Substitutions in a nanobody against a Lactuca S-protein homolog

The target is an S-protein homolog from Lactuca, possibly a single domain of it, and the binder is a 117-residue nanobody.

Target sequence: MRSSTIHNLLIFVVLTYPIASTAFSCPFTAKWNVSIISVVPNDLVVQIKSGDDDLGNHTIPFVGKYSWSFCDMLGDHILFYGYFWWGSKFQSLYLFNEAISNKFFSDVDIEHCYWFVKPEGFYVNNIPSGGGKFIKGWD

Starting nanobody: QVQLQESGGGLVQAGGSLRLSCKASGITSPILFRTWYRQAPGKERELVALISSDGDTFTVDSVKGRFTISRDNVQNTVYLEMNNLKPEDTAVYYCNALDDYDSKNYWGQGTQVTVSS

Here is the predicted structure of the unmutated complex.
Amino acid sequence: MRSSTIHNLLIFVVLTYPIASTAFSCPFTAKWNVSIISVVPNDLVVQIKSGDDDLGNHTIPFVGKYSWSFCDMLGDHILFYGYFWWGSKFQSLYLFNEAISNKFFSDVDIEHCYWFVKPEGFYVNNIPSGGGKFIKGWD
Amino acid sequence: QVQLQESGGGLVQAGGSLRLSCKASGITSPILFRTWYRQAPGKERELVALISSDGDTFTVDSVKGRFTISRDNVQNTVYLEMNNLKPEDTAVYYCNALDDYDSKNYWGQGTQVTVSS
Repeated sequence: MRSSTIHNLLIFVVLTYPIASTAFSCPFTAKWNVSIISVVPNDLVVQIKSGDDDLGNHTIPFVGKYSWSFCDMLGDHILFYGYFWWGSKFQSLYLFNEAISNKFFSDVDIEHCYWFVKPEGFYVNNIPSGGGKFIKGWD
Repeated sequence: QVQLQESGGGLVQAGGSLRLSCKASGITSPILFRTWYRQAPGKERELVALISSDGDTFTVDSVKGRFTISRDNVQNTVYLEMNNLKPEDTAVYYCNALDDYDSKNYWGQGTQVTVSS
């Protein structure tokens, strides 16, 4: 059982028991969607982890997208960390943390964080545009 | 639901030029990429050029310097300017849009480009 799954399971069970739905809402915290958008030629592989949980490896084709949604935690923010492979290039970084939450929170039904992965490195934005903030390059 | 319509294909002599257009309608969500693909007979569909939501462009090496992608956001139209055409550019050209909110790729019907030697 993943750390984020335990957190989401508690919310999911509360929300779905009376309604019998697979959709979820976040009654106490913001709901976030994080997207990884590939702007690199050839396949991009990402492994996403949160605590001891492994969301797995995902192959994102050029001009492709992988995204997931979650409820943030009260007090401490949930952490997502990504490991990226593009051919012989590698990088790792937080995909969601307190800094991202603080910077991009806008008090809407679903908060968004977009990671654009480019040949020069990693850009983050709260709108679906790759013109956001450069975070780091490839190793 | 996004609908895409290509136009501007045809028959052209080697060394000639064509301009393809891809008009989009039914856009209700941000579009992450507008992309041109092509498929020659007996071959797999291949990416040719793209323009991202922020206006960055990419073209594959085989057409770099000959093909240019651009867009008109008022008309919701993406263009592929093709110059110095070669017989190897002969293919059906498809435009594509990646819709952010539903994560779906939307395709046009395609337009034939034939380059005679």

The site on the target combines a hydrophobic patch (I37, V39, F62, V63), two further aromatic residues (Y114, F116), two lysines (K65, K118) and a loop from P128 to G131. Numbering runs sequentially along each chain and follows no antibody scheme.

All structures and effects here are computed, and none is confirmed by experiment. Each candidate is made from, and compared with, the baseline, the best design so far. Substitutions are always in the nanobody, and target residues are identified as such.

1. Q: What do L32->Q, T35->S and Y101->W do together? In CDR1, L32 rests against target I37 and P128, and T35 grazes target V63. In CDR3, Y101 grazes target Y114. A: Predicted binding is greatly reduced. No reliable complex emerges, so the new contacts are unknown. Polar glutamine may suit the hydrophobic surroundings poorly, but the three effects cannot be separated.

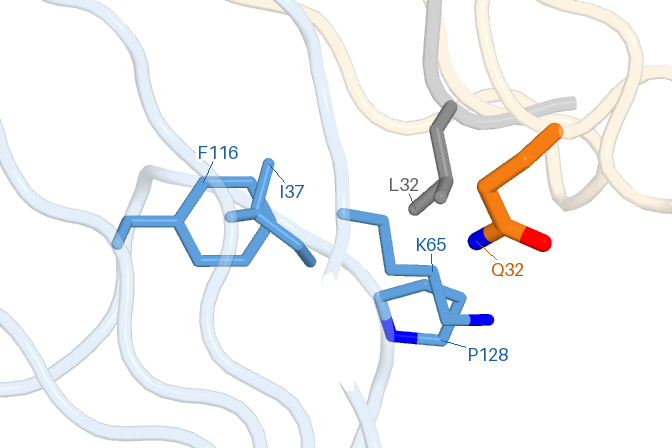
L32->Q with target I37, K65, F116 and P128, showing the old side chain in gray, the new in orange and the target's residues in blue. The close-ups each come from a single predicted structure, whose polar contacts are dashed; the text counts only contacts that most of the models share.

2. Q: How do L50->I and S52->T fare in CDR2? L50 lies against target F62 and V63, while S52 has no stable partner. A: The candidate comes out ahead in the prediction and becomes the baseline. I50 meets the same residues and T52 still lacks a partner, so the contacts do not explain the gain.

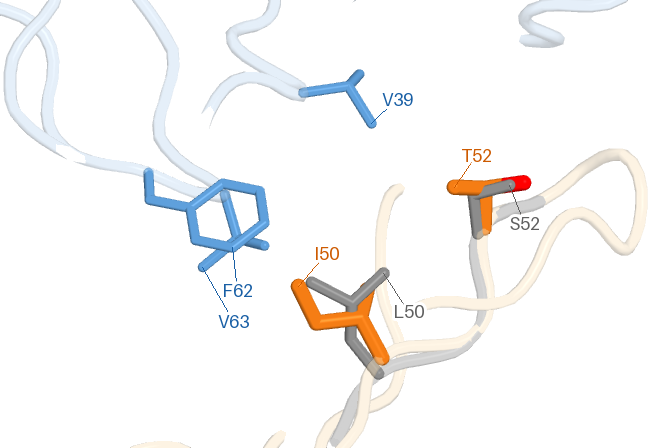
L50->I and S52->T with target V39, F62 and V63.

3. Q: What follows from Y101->Q, where the tyrosine only brushes target K65 and Y114? A: Predicted binding is essentially unchanged, and the baseline stays. Q101 makes no lasting contact, which suggests that the ring contributes little.

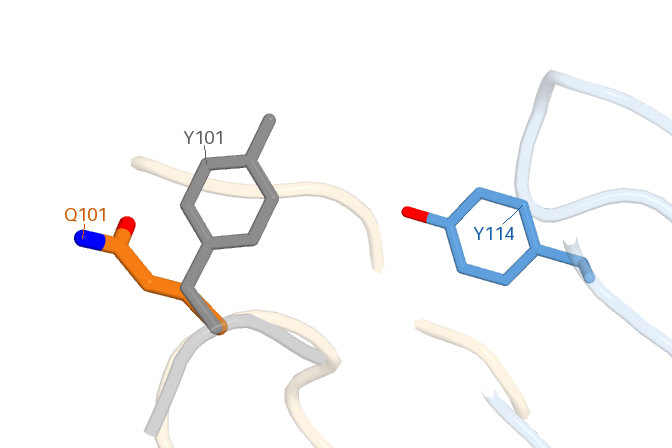
Y101->Q beside target Y114.

4. Q: What happens with L32->I, F58->P and D100->N? L32 touches target I37 and P128, and F58 in CDR2 touches target P41 and F62. D100 in CDR3 forms a salt bridge with target K65 and a hydrogen bond with target Y114. A: The candidate underperforms in silico and is dropped. I32 meets target I37, K65 and F116, P58 only skims target V39, and N100 keeps hydrogen bonds but loses the salt bridge. The missing ring and the missing charge are both plausible causes.

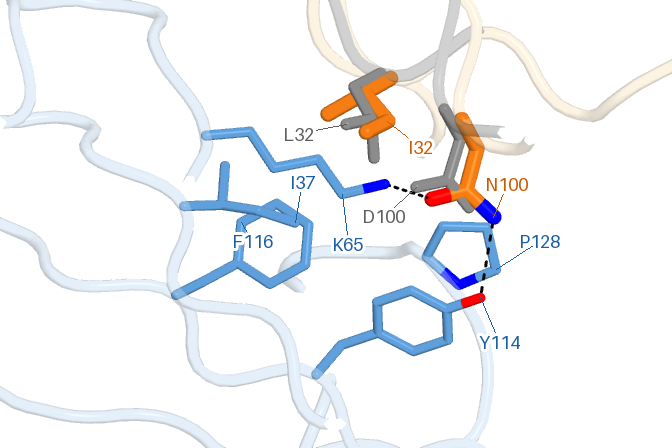
D100->N and L32->I with target I37, K65, Y114, F116 and P128.

5. Q: What is the effect of F33->L, F58->D and D100->G? F33 in CDR1 covers target I37, V39 and V63, F58 lies on target P41 and F62, and D100 holds target K65 and Y114. A: The predicted effect is strongly negative, and the nanobody cannot be placed with confidence. Removing two rings and a salt bridge probably costs too much of the interface at once.

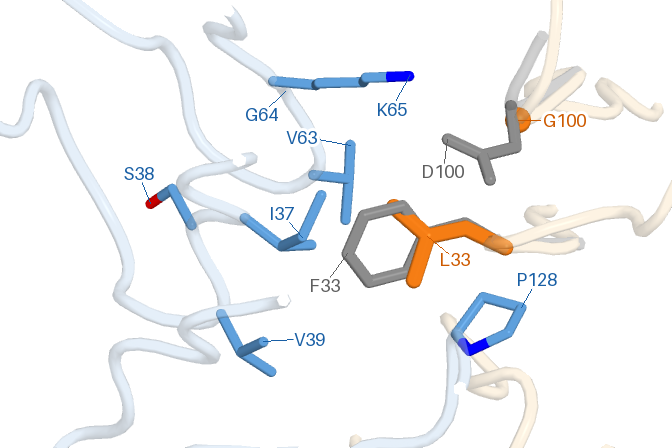
F33->L and D100->G, laid onto the earlier design's pose, with target I37, V39, V63 and K65.

6. Q: How does D56->Y fare, given that this CDR2 aspartate forms a salt bridge with target K118? A: Predicted binding is improved, and Y56 joins the baseline. The tyrosine lies against target V39 and K118, and nearby nanobody T52 now reaches target V39 too. A ring covering the valine and the lysine's hydrocarbon stem may be worth more than the charge pair.

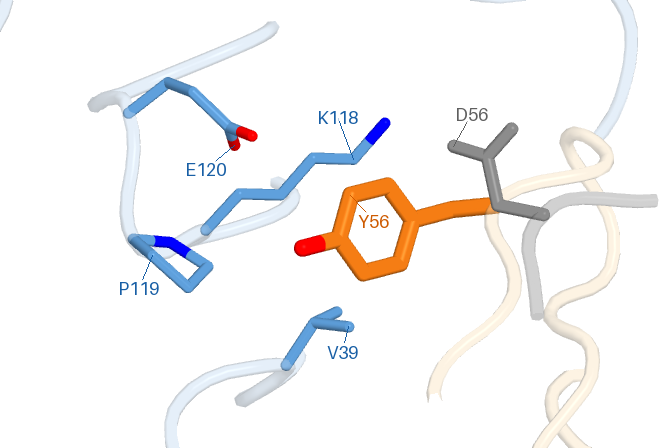
D56->Y with target V39, K118, P119 and E120.

7. Q: What comes of F33->L, L98->F and Y101->R? F33 spans target I37, V39, V63 and G64. In CDR3, L98 lightly touches target V63, G64 and K65, and Y101 brushes target H112 and Y114. A: The combination is predicted to be highly deleterious. L33 retains only target V63, F98 also meets that valine, and R101 has no stable partner. Shrunken coverage at position 33 is a likely cause, though it is not isolated.

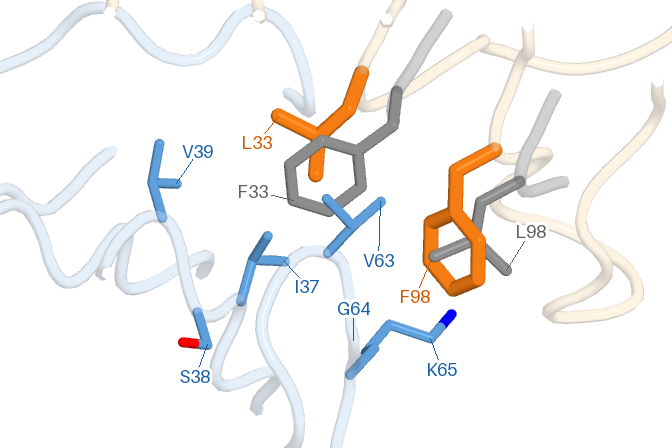
F33->L and L98->F with target I37, V39, V63, G64 and K65.

8. Q: What does D100->G do alone? The aspartate pairs with the charge of target K65, bonds to it through the backbone, and both touches and hydrogen-bonds to target Y114. A: The candidate comes out far behind in the prediction. Of these contacts only the backbone hydrogen bond survives, so the acidic side chain appears to be an anchor. Glycine may also loosen the loop.

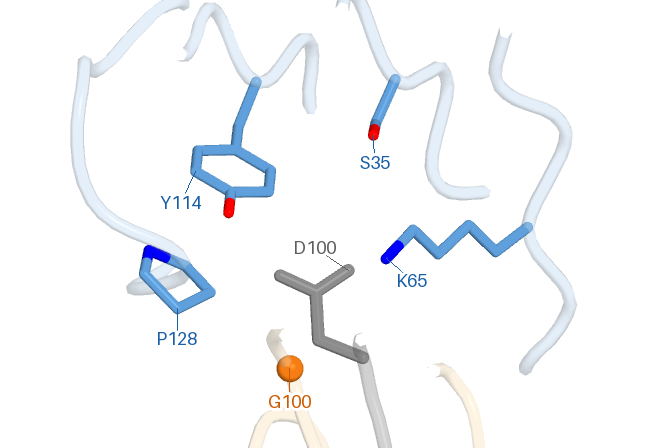
D100->G with target S35, K65, Y114 and P128.

9. Q: How do I50->G, T52->I and Y101->F fare? I50 sits against target F62 and V63, T52 touches target V39, and Y101 skims target H112 and Y114. A: This candidate outperforms the baseline in silico and replaces it. G50 loses contact, I52 settles against target F116, and F101 stays peripheral. Nanobody D54 also regains its contacts with target G130 and G131, lost when Y56 arrives. Hydrophobic contact from I52 and a resettled CDR2 may explain the gain, but no single substitution can be credited.

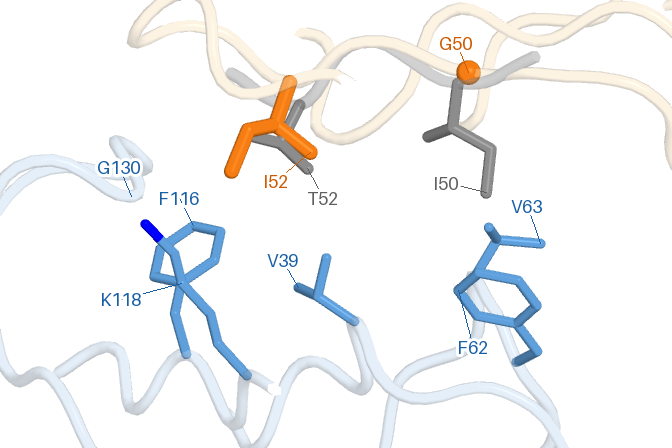
T52->I and I50->G with target V39, F62, V63 and F116.

10. Q: What about S53->N in CDR2, where serine hydrogen-bonds to the backbone of target P128 and touches target S129? A: It is predicted to be neutral and is not kept. Asparagine makes the same contacts, so either small polar residue seems to serve.

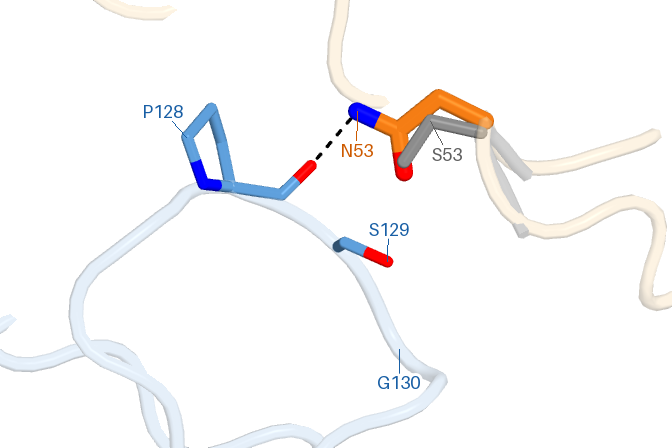
S53->N with target P128, S129 and G130.

11. Q: What does F58->H do, with the phenylalanine now lying across target V39, F62 and V63? A: Predicted binding is sharply reduced. H58 touches target P41 and F62 but neither valine, and nanobody S103 loses its hydrogen bond to target K65. The smaller, more polar ring probably matches this hydrophobic patch poorly.

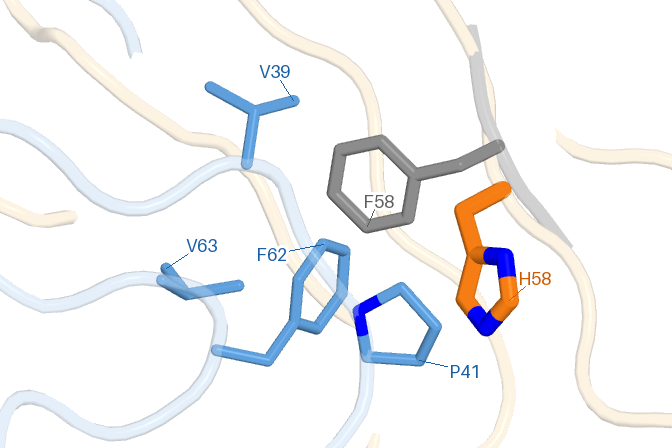
F58->H with target V39, P41, F62 and V63.

12. Q: How does L98->F fare alone, where leucine just reaches target V63? A: The predicted effect is negligible, and the baseline stands. F98 leans on target K65, while nanobody F33 trades target V39 for G64. Gains and losses may cancel, which points further toward F33->L as the problem in candidate 7.

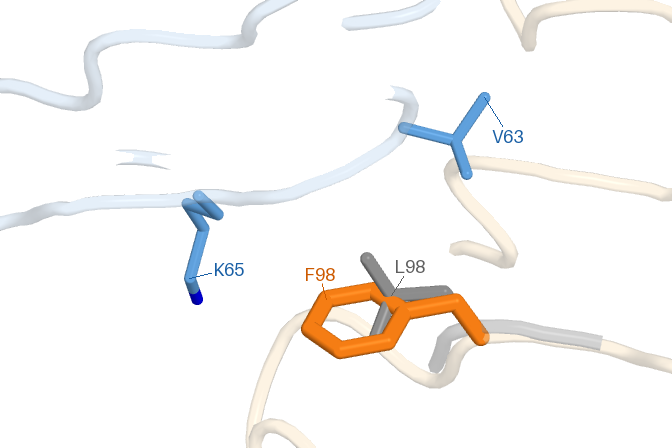
L98->F with target V63 and K65.

13. Q: What follows from F101->R, where the ring grazes target Y114? A: The candidate finishes about level in the prediction and is not adopted. R101 hydrogen-bonds to target Y114 with no evident benefit, as might be expected at an interface edge where water competes.

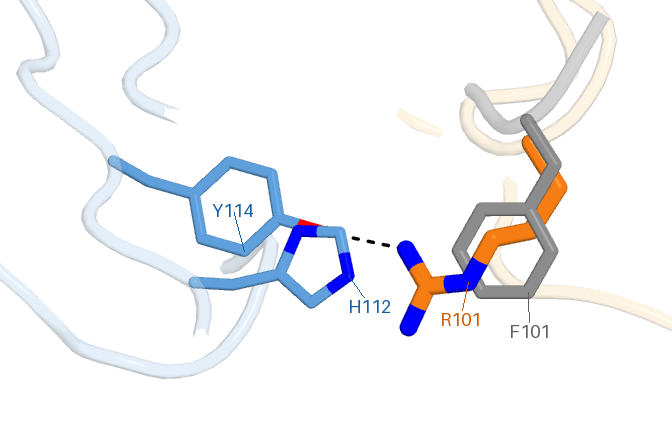
F101->R with target H112 and Y114.

14. Q: What does S103->E do in CDR3, where serine hydrogen-bonds to target K65? A: Predicted binding is about unchanged, so serine stays. E103 forms a salt bridge with target K65 and a hydrogen bond with target S67. That lysine already pairs with nanobody D100, so a second acid may add little.

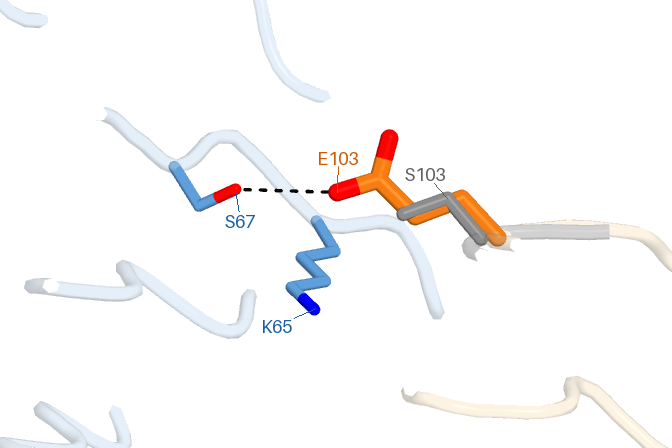
S103->E with target K65 and S67.

15. Q: What happens when F58->H, L98->F and S103->E are combined? F58 covers target V39, F62 and V63, L98 skims target V63, and S103 bonds to target K65. A: The candidate underperforms by a wide margin in silico. F98 and E103 both engage target K65, but H58 again leaves the valines. The histidine is the likely cause, since it is the only one of the three predicted to be deleterious alone.

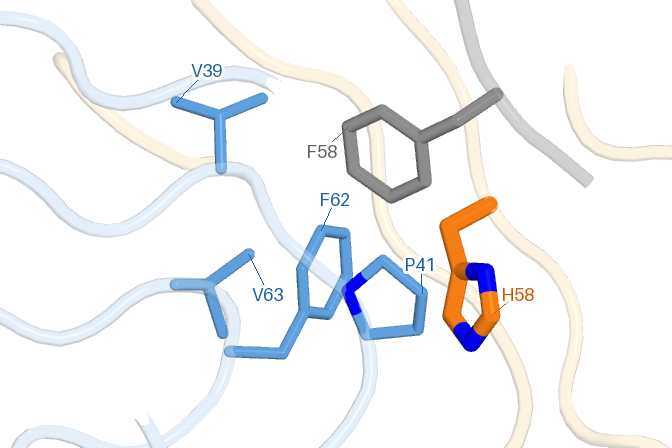
F58->H in this combination, with target V39, P41, F62 and V63.

16. Q: How do P30->Y and D100->M fare? P30 in CDR1 rests on target P128, and D100 bonds to target K65 and Y114. A: The predicted effect is large and negative. Y30 finds no stable partner, and M100 touches target K65, Y114 and P128 without any polar bonds. Losing those bonds probably matters, as in candidate 8, though the proline substitution may contribute.

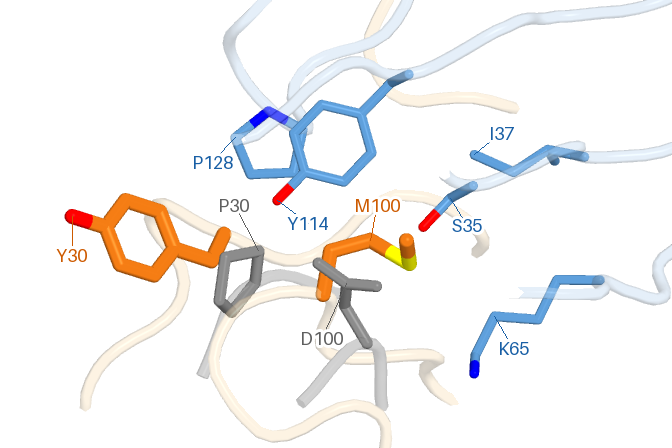
D100->M and P30->Y with target I37, K65, Y114 and P128.

The best design overall is candidate 9, which comes out far ahead of the start in the prediction and has a confidently modelled interface. Relative to the start, it carries L50->G, S52->I, D56->Y and Y101->F.

Final nanobody: QVQLQESGGGLVQAGGSLRLSCKASGITSPILFRTWYRQAPGKERELVAGIISDGYTFTVDSVKGRFTISRDNVQNTVYLEMNNLKPEDTAVYYCNALDDFDSKNYWGQGTQVTVSS

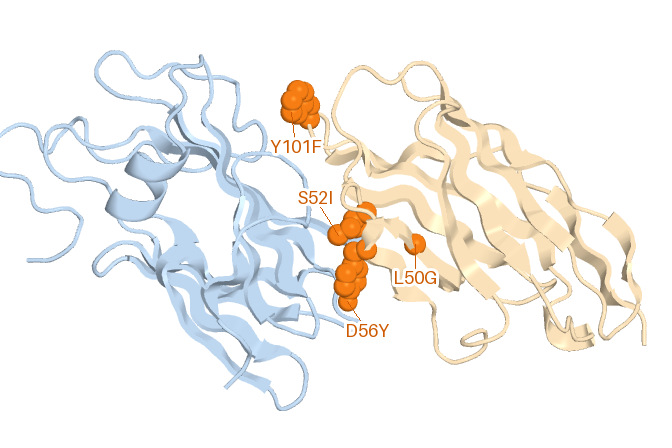
The final complex, with the target in pale blue, the nanobody in pale orange and the side chains that differ from the start as orange spheres.

Against this target, the predictions favor aromatic coverage of the hydrophobic patch together with an acidic anchor. Nanobody F58 covers target V39, F62 and V63, and Y56 lies on target V39 and K118 while hydrogen-bonding to target E120. F33 covers target I37, V39 and V63, although its importance is inferred only from combined substitutions. The anchor is nanobody D100, whose aspartate engages target K65 and Y114.

Around this core, the favored nanobody places hydrophobic P30 and L32 on target P128 and I52 on target F116, with small polar residues at 53 and 54 along the target's P128 to G131 loop. Nanobody position 50 can do without a side chain in this setting, and positions 98, 101 and 103 accept the single substitutions tried without predicted gain. The predictions argue against smaller or more polar residues at 33 and 58 and against removing the charge at 100, and they suggest caution with a polar residue at 32.